Q: Which surface of the target does this antibody Fv cover?

A: The target is a heavy-metal-associated domain-containing protein from Acidithiobacillus. The Fv covers a cysteine-bearing loop, the helix after it and neighboring loops. All structures and effects on binding here come from calculations on predicted complexes, not from measurement.

Q: The target sequence is: MVHAASATSIFKVPSMSCGDKACETAIYIALHRMPGVEHIRIDDMKRTVTVTYDSKKMSAPVLLRTFQRIGYPASLVHG

The starting design is: VH: DVQLKQSGPGLVQPSQSLSITCTVSGFSLSTSVIHWVRQSPGKGLEWLGVIMPGGMTLYNAAFISRLTISKDNSKSQVFFKMNSLQANDTGIYYCGRTENRSGIAYWGQGTSVTVSS VL: DIQMTQTTSSLSASLGDRVTISCRASQDVYGRLNWYQQKPDGTVKLLIYYASNLASGVPSRFSGSGSGTDYSLTISNLEQEDIATYFCQQGEGLPLTFGGGTKLEIK

Predicted starting complex, target first:
Amino acid sequence: MVHAASATSIFKVPSMSCGDKACETAIYIALHRMPGVEHIRIDDMKRTVTVTYDSKKMSAPVLLRTFQRIGYPASLVHG
Amino acid sequence: DVQLKQSGPGLVQPSQSLSITCTVSGFSLSTSVIHWVRQSPGKGLEWLGVIMPGGMTLYNAAFISRLTISKDNSKSQVFFKMNSLQANDTGIYYCGRTENRSGIAYWGQGTSVTVSS
Amino acid sequence: DIQMTQTTSSLSASLGDRVTISCRASQDVYGRLNWYQQKPDGTVKLLIYYASNLASGVPSRFSGSGSGTDYSLTISNLEQEDIATYFCQQGEGLPLTFGGGTKLEIK
């Protein structure tokens, strides 16, 4: 069986302060265009973002830098 | 005391550009979400776009071809520019700040814009 | 686009009355529904966010309720300062969209 190279990381994003789709959409667009990103789940109430990605193309440190670049500093909680 | 203070012209000729500056105080622009909304007799309140803390912008598709939102964090200023104005662009234009999972919690005083026909 | 409908465009009531303003969305907005007050001079104030949460500094006589596609703003014990137009706004989809407004007058 070919093993999938997918990984999942959960990020805490304390500055996620909007309660509407604009904030979620901006974060989604920024992450979705990154290489290897497969799935993004945003939980506005918990201020978390869960990213599933191809570990051959993407990593948690790169995703952390992406969060910083778009103005939503994050920390890795899991993965 | 959070404030958003707007400046810009009140009367615009057809096909010209509208520029509005929203100067903010009482909060950091670099961590803030700033929306633009207009109110017109024909369309009521319309969301125009938003600038995110890192400078990313999202625009209402109806305006994306002629609208630019930008900012200067060091000057605490958000810039709104809309090109090719026509009579139906007449209305009141607002900037507003989202806070802590609330809607647009703080609004500028509005800029009344008339496009002569 | 998610259409927001306020079927009552104007409403007249007496001081001390309880009034309810309705707002309907064209699809489920999952409680991402805000209410704003626009005074006659054009100033706009957030009243309610996430359907039922009272914004900071807003009197407790204002309340919001609803779910799915149907939402309401209630003003109890109506006061003179409540003369304004009230707008609902959905935050579930882009573009963000507003209801047409309900103008409240005190007779």
């Amino acid at each position: 069986m070919v093993h999938a190279a997918s990984a999942t990381s959960i990020f805490k994003v304390p500055s996620m302060s909007c309660g509407d789709k604009a904030c979620e959409t901006a974060i989604y667009i920024a992450l979705h265009r990154m290489p290897g990103v497969e799935h993004i789940r945003i939980d506005d109430m918990k201020r978390t973002v869960t990213v599933t990605y191809d570990s051959k193309k993407m990593s948690a440190p790169v995703l952390l830098r992406t969060f910083q670049r778009i103005g939503y500093p994050a920390s890795l909680v899991h993965g | 005391d959070v404030q958003l203070k707007q400046s810009g012209p009140g009367l615009v000729q057809p096909s010209q550009s509208l520029s509005i500056t929203c100067t903010v105080s009482g909060f950091s622009l670099s961590t803030s979400v700033i929306h633009w909304v207009r109110q017109s007799p024909g369309k009521g309140l319309e969301w125009l776009g938003v600038i995110m803390p890192g400078g990313m912008t999202l625009y209402n598709a109806a305006f994306i071809s002629r609208l630019t939102i930008s900012k200067d964090n060091s000057k605490s200023q958000v810039f709104f520019k809309m090109n090719s104005l026509q009579a139906n662009d007449t209305g009141i234009y607002y900037c507003g700040r989202t806070e802590n999972r609330s809607g647009i919690a703080y609004w500028g005083q509005g800029t009344s814009v008339t496009v002569s026909s | 686009d998610i259409q927001m409908t306020q079927t009552t465009s104007s409403l007249s009531a007496s001081l001390g009355d309880r009034v309810t303003i309705s707002c309907r969305a064209s699809q489920d907005v999952y409680g991402r529904l805000n209410w704003y007050q626009q005074k006659p001079d054009g100033t706009v104030k957030l009243l309610i966010y996430y359907a039922s949460n009272l914004a900071s500094g807003v009197p407790s006589r204002f309340s919001g309720s609803g779910s799915g596609t149907d939402y309401s703003l209630t003003i109890s014990n109506l006061e003179q300062e409540d003369i304004a137009t009230y707008f609902c706004q959905q935050g579930e989809g882009l573009p963000l969209t507003f209801g047409g407004g309900t103008k409240l007058e005190i007779k």

With each chain numbered sequentially, what comes of heavy-chain E99Q, N100I and I104R with light-chain G93D in round one?

A: They are predicted to be advantageous and become the running best. Heavy-chain N100 hydrogen-bonds to target R47, whereas isoleucine lies against target C18 and G19 and pairs its backbone with S17. The other edited positions make little or no contact either way. A closer fit to the cysteine loop may explain the gain, but no edit is isolated.

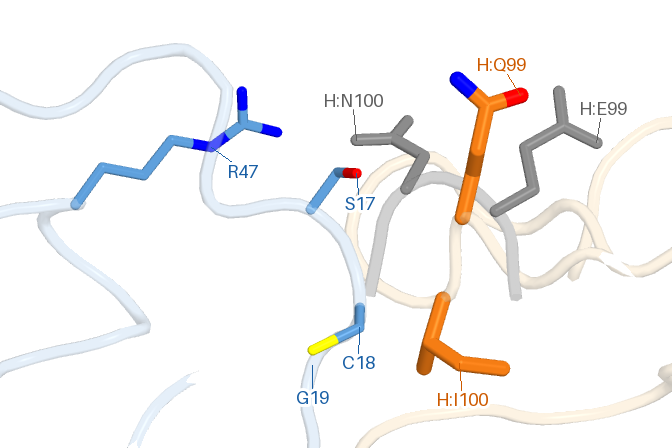
Heavy-chain N100I and E99Q near target S17, C18, G19 and R47, with old side chains gray, new ones orange and target residues blue. Here and below, any dashes link polar atoms that lie close in one sampled model; a bond that most other predictions lack is treated as absent in the text.

Q: What about heavy-chain P53T with light-chain G91S in round two?

A: The calculation disfavors the pair, so it is dropped. Heavy-chain P53 rests against target G71 and Y72, and threonine trades that for a hydrogen bond to the G71 backbone. The light-chain serine keeps glycine's backbone bond to target K21 and adds contact with D20. The new contacts may not repay the loss of proline's fit.

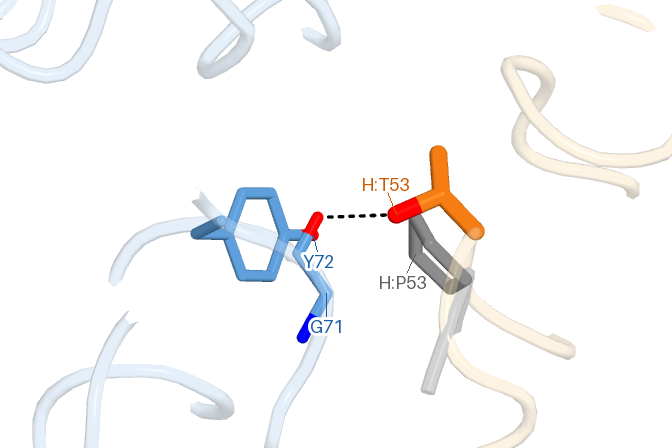
Heavy-chain P53T beside target G71 and Y72.

Q: Round three combines heavy-chain G54R with light-chain G91I, E92V and L96P. How does it fare?

A: By the model, it is far less likely to bind than the running best. Heavy-chain position 54 loses its backbone hydrogen bond to target I70, and neighboring heavy-chain P53 leaves target G71 and Y72. Light-chain I91 meets target D20, while light-chain P96 loses leucine's contact there. A displaced CDR-H2 is one plausible cause.

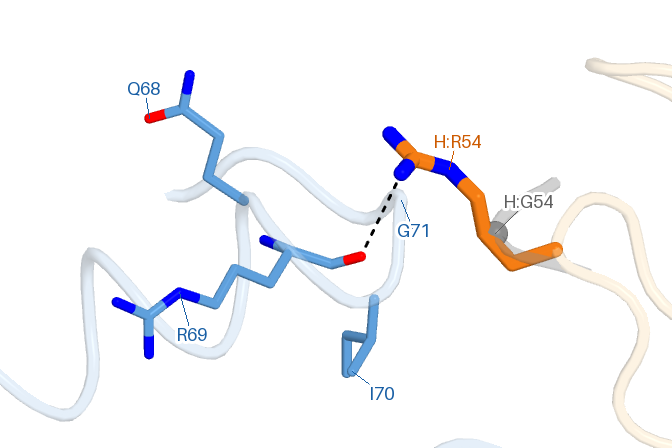
Heavy-chain G54R with target Q68, R69, I70 and G71.

Q: And heavy-chain S102R in round four?

A: It is predicted to be tolerated, with no real gain, and is not kept. Serine only grazes target R47. Arginine brings a like charge near it, apparently at little net cost.

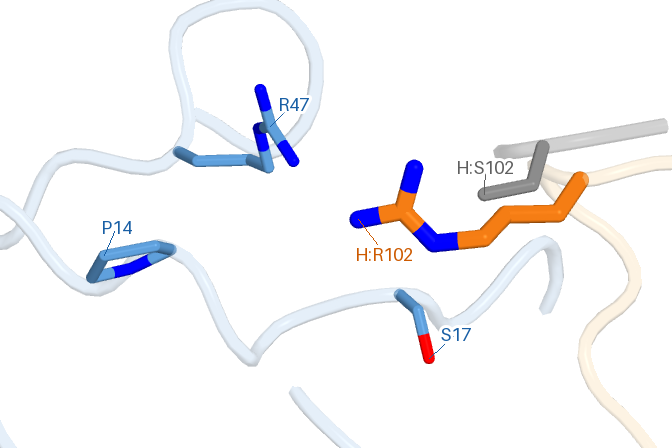
Heavy-chain S102R near target P14, S17 and R47.

Q: What happens in round five, with heavy-chain H35N and T98F plus light-chain Y50F and L94Y?

A: These are expected to reduce affinity greatly, and the running best stands. Without its hydroxyl, light-chain position 50 loses a hydrogen bond to target D44, and its contact shifts from target M45 to G19. Light-chain Y94 bonds to the backbone of target A22 but gives up leucine's contact with T25. Both heavy-chain positions lose faint contacts. The blame cannot be divided.

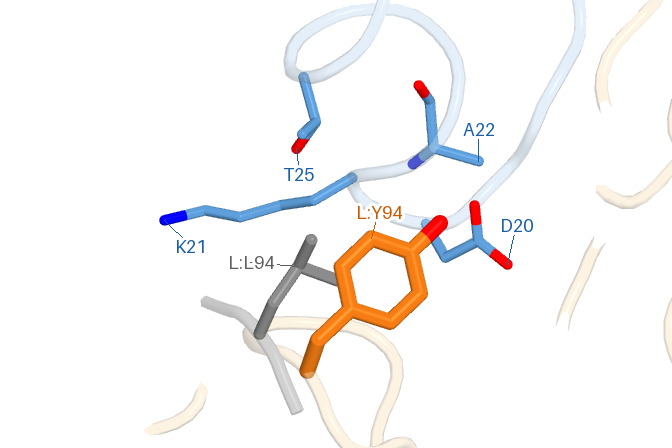
Light-chain L94Y beside target D20, K21, A22 and T25.

Q: How does light-chain L96I do in round six?

A: Predicted affinity is about unchanged, so leucine stays. Both isomers sit against target D20, which suggests that either shape fits.

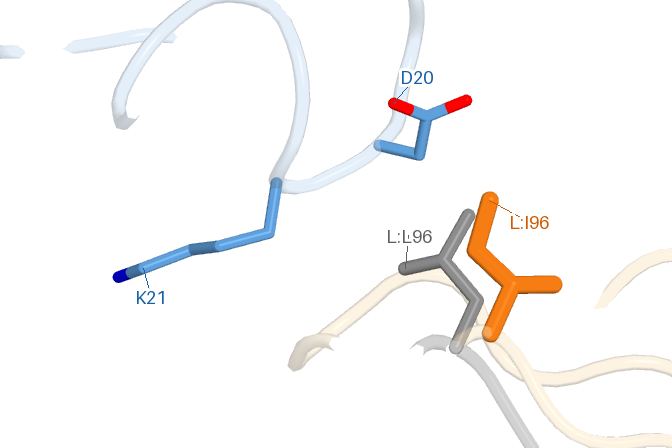
Light-chain L96I with target D20 and K21.

Q: Round seven pairs heavy-chain T57V with light-chain Y30K. What follows?

A: The calculation favors the pair, and both join the running best. Neither position holds a steady target contact before or after. Heavy-chain M56 newly reaches target I29, but it also does so in round six without benefit, so the contacts leave this gain unexplained.

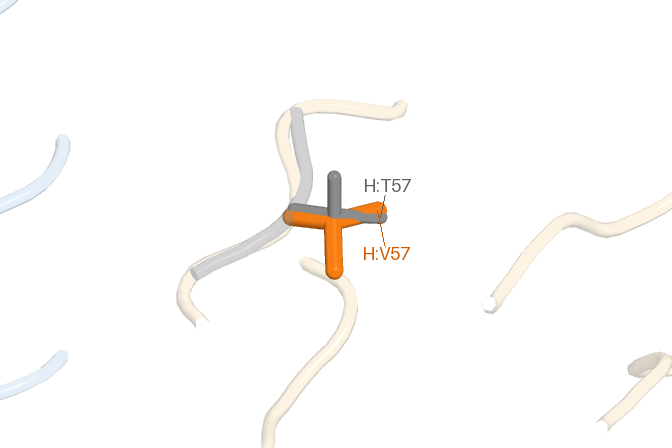
Heavy-chain T57V, with no target residue close enough to draw.

Q: What of light-chain Y50R and L94R in round eight?

A: They are predicted to be severely damaging and are discarded. Light-chain position 50 still meets target M45, but light-chain R94 merely brushes target T25, where leucine nestles against both K21 and T25. Heavy-chain I100 also loses target G19. A long, charged side chain may suit the start of this helix poorly, though neither edit appears alone.

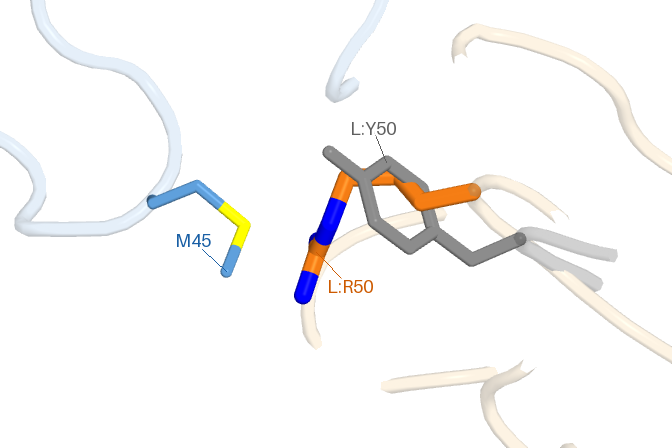
Light-chain Y50R beside target M45.

Q: Round nine has heavy-chain G54Q and R101Y with light-chain E92Y and D93Y. What is the result?

A: The model finds this design less likely to bind, so it is set aside. Heavy-chain Y101 spreads across target S17, G19, D44, M45 and R47, without arginine's like charge beside R47. However, heavy-chain Q54 loses glycine's backbone bond to target I70, and the light-chain positions still only skim target K21. Broader contact need not mean a better interface.

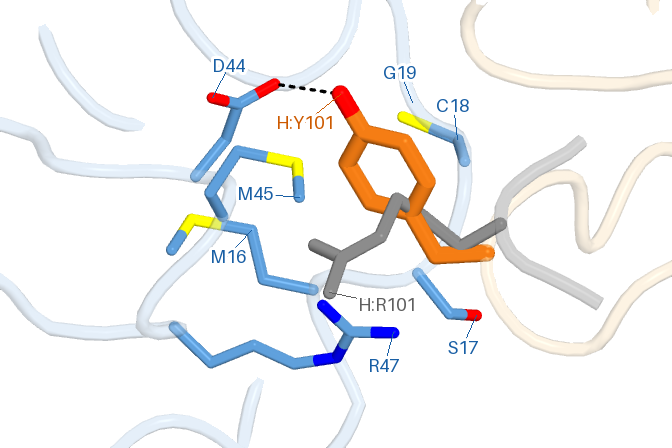
Heavy-chain R101Y among target S17, G19, D44, M45 and R47.

Q: And light-chain V29I in round ten?

A: The calculation is indifferent to it, and valine is retained. Neither side chain has a lasting contact with the target.

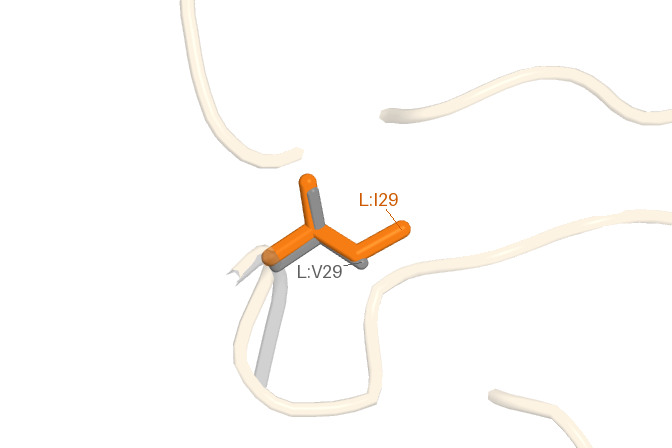
Light-chain V29I, with no target residue near enough to show.

Q: What does heavy-chain M56F do in round eleven?

A: It is expected to reduce affinity, so methionine remains. Both residues lie against target A26 and I29, so the contacts alone give no reason. Flexible methionine may follow this nonpolar helix face better than a rigid ring.

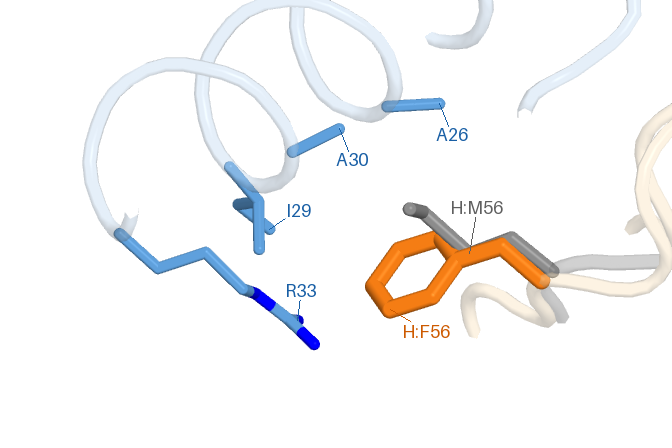
Heavy-chain M56F with target A26, I29, A30 and R33.

Q: Round twelve brings heavy-chain G54L and I100R with light-chain R32K and G91R. How does it compare?

A: It is strongly disfavored by the calculation and goes no further. Light-chain R91 gains a salt bridge to target D20, but light-chain K32 bridges only to target E24, where arginine also reaches D44. Heavy-chain position 100 exchanges target C18 and G19 for S17. As in round three, heavy-chain position 54 loses its bond to target I70, and heavy-chain P53 leaves target G71 and Y72. Together, these losses probably outweigh the new charge pair.

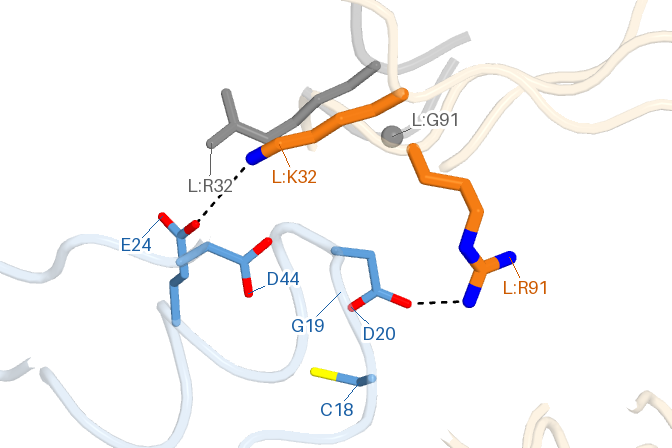
Light-chain R32K and G91R near target D20, E24 and D44.

Q: What about heavy-chain S102L in round thirteen?

A: This edit is expected to enhance affinity and enters the running best. Neither serine nor leucine steadily touches the target here, and heavy-chain M52 even loses target Y72. The contacts do not account for the improvement.

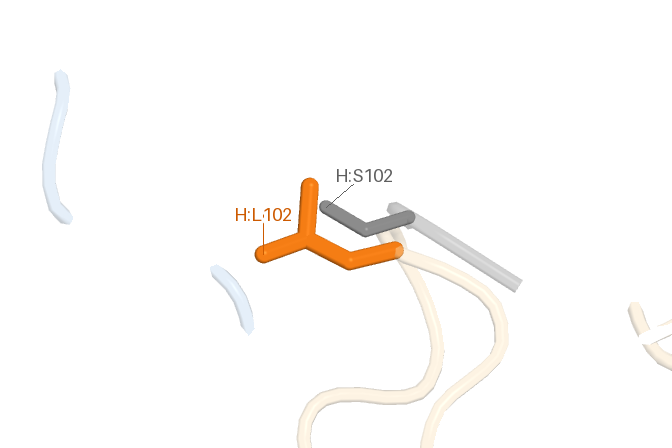
Heavy-chain S102L, with no target residue within drawing range.

Q: Round fourteen is heavy-chain R101Y alone. What happens?

A: It is predicted to be damaging, so arginine stays. Tyrosine keeps the backbone bond to target S17 and the contact with R47, but loses the hydrogen bond to the M45 backbone. Arginine's reach to that target loop seems worth the nearby like charge, which also fits round nine.

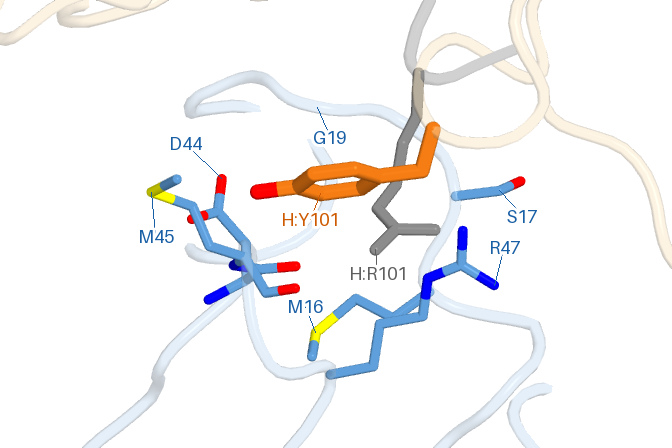
Heavy-chain R101Y near target S17, D44, M45 and R47.

Q: How do heavy-chain I100V and light-chain G91D fare in round fifteen?

A: Binding becomes far less likely, by the model, and neither is kept. Heavy-chain I100 has backbone bonds to target S17 and C18, whereas valine just grazes target G19. Heavy-chain R101 loses its backbone bond to target S17 too. Meanwhile, light-chain D91 sets a negative charge against target D20. Lost backbone pairing, repulsion or both could be responsible.

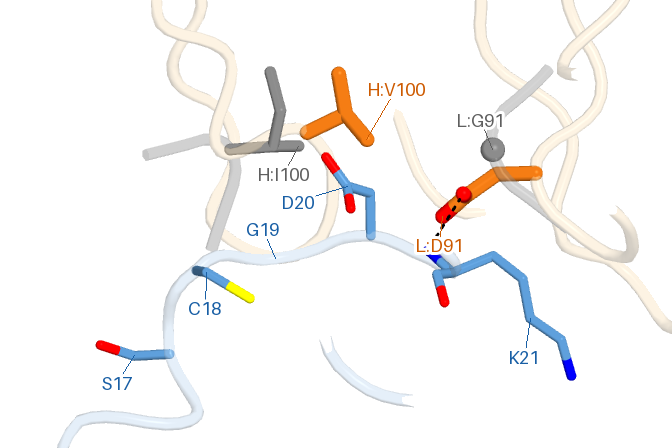
Heavy-chain I100V and light-chain G91D along target S17 to K21.

Q: And heavy-chain P53D with light-chain Y50R in round sixteen?

A: The calculation heavily disfavors them, leaving the running best unchanged. The aspartate hardly reaches target G71 and Y72, where proline fits closely, and heavy-chain G54 loses its bond to target I70. Light-chain R50 gives up tyrosine's contact with target G19. A new salt bridge from heavy-chain R101 to target D44 apparently cannot compensate.

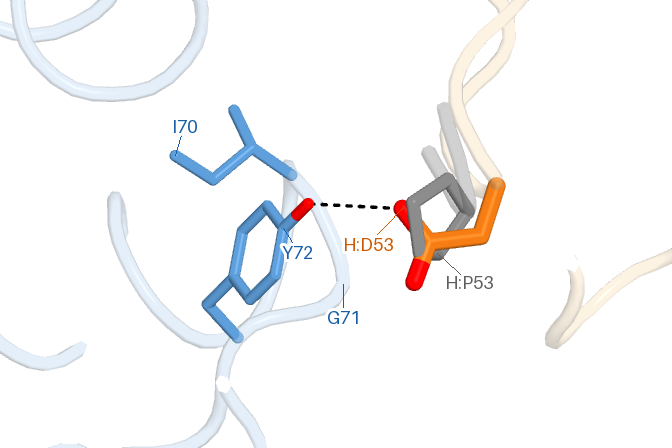
Heavy-chain P53D beside target I70, G71 and Y72.

Q: Which design is best overall?

A: The one from round thirteen, carrying heavy-chain T57V, E99Q, N100I, S102L and I104R with light-chain Y30K and G93D. The model finds it far more likely to bind than the start and is confident of its interface.

Its sequence is: VH: DVQLKQSGPGLVQPSQSLSITCTVSGFSLSTSVIHWVRQSPGKGLEWLGVIMPGGMVLYNAAFISRLTISKDNSKSQVFFKMNSLQANDTGIYYCGRTQIRLGRAYWGQGTSVTVSS VL: DIQMTQTTSSLSASLGDRVTISCRASQDVKGRLNWYQQKPDGTVKLLIYYASNLASGVPSRFSGSGSGTDYSLTISNLEQEDIATYFCQQGEDLPLTFGGGTKLEIK

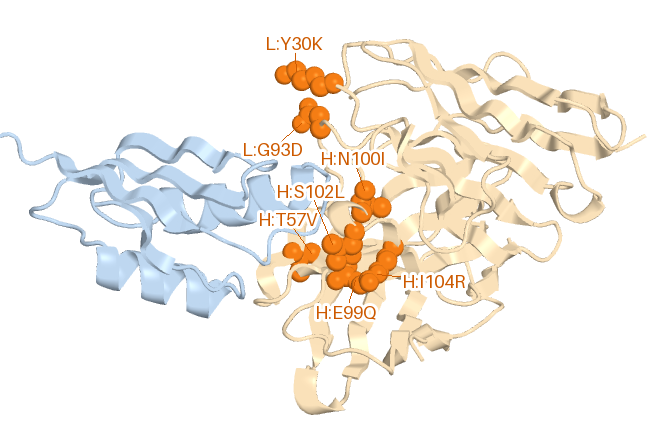
The whole final complex, with the target pale blue, the binder pale orange and side chains that differ from the start as orange spheres.

Q: So what does this target want from a binder?

A: The predictions favor backbone pairing along the cysteine loop: heavy-chain I100 and R101 with target S17, the isoleucine also with C18, and light-chain G91 with target K21. They favor aliphatic or flexible nonpolar side chains on the helix, supplied by heavy-chain M52, M56 and L58 and light-chain L94. Heavy-chain P53 and G54 fit target I70 to Y72. Light-chain R32 pairs with target D44, light-chain Y50 covers target G19, and light-chain position 96 accepts leucine or isoleucine. Away from direct contact, leucine is favored at heavy-chain position 102.

The predictions disfavor the aromatic edits M56F and R101Y in the heavy chain, each on its own. They also disfavor every design replacing heavy-chain P53, G54 or I100, or light-chain Y50, G91 or L94, although that evidence comes only from combined edits.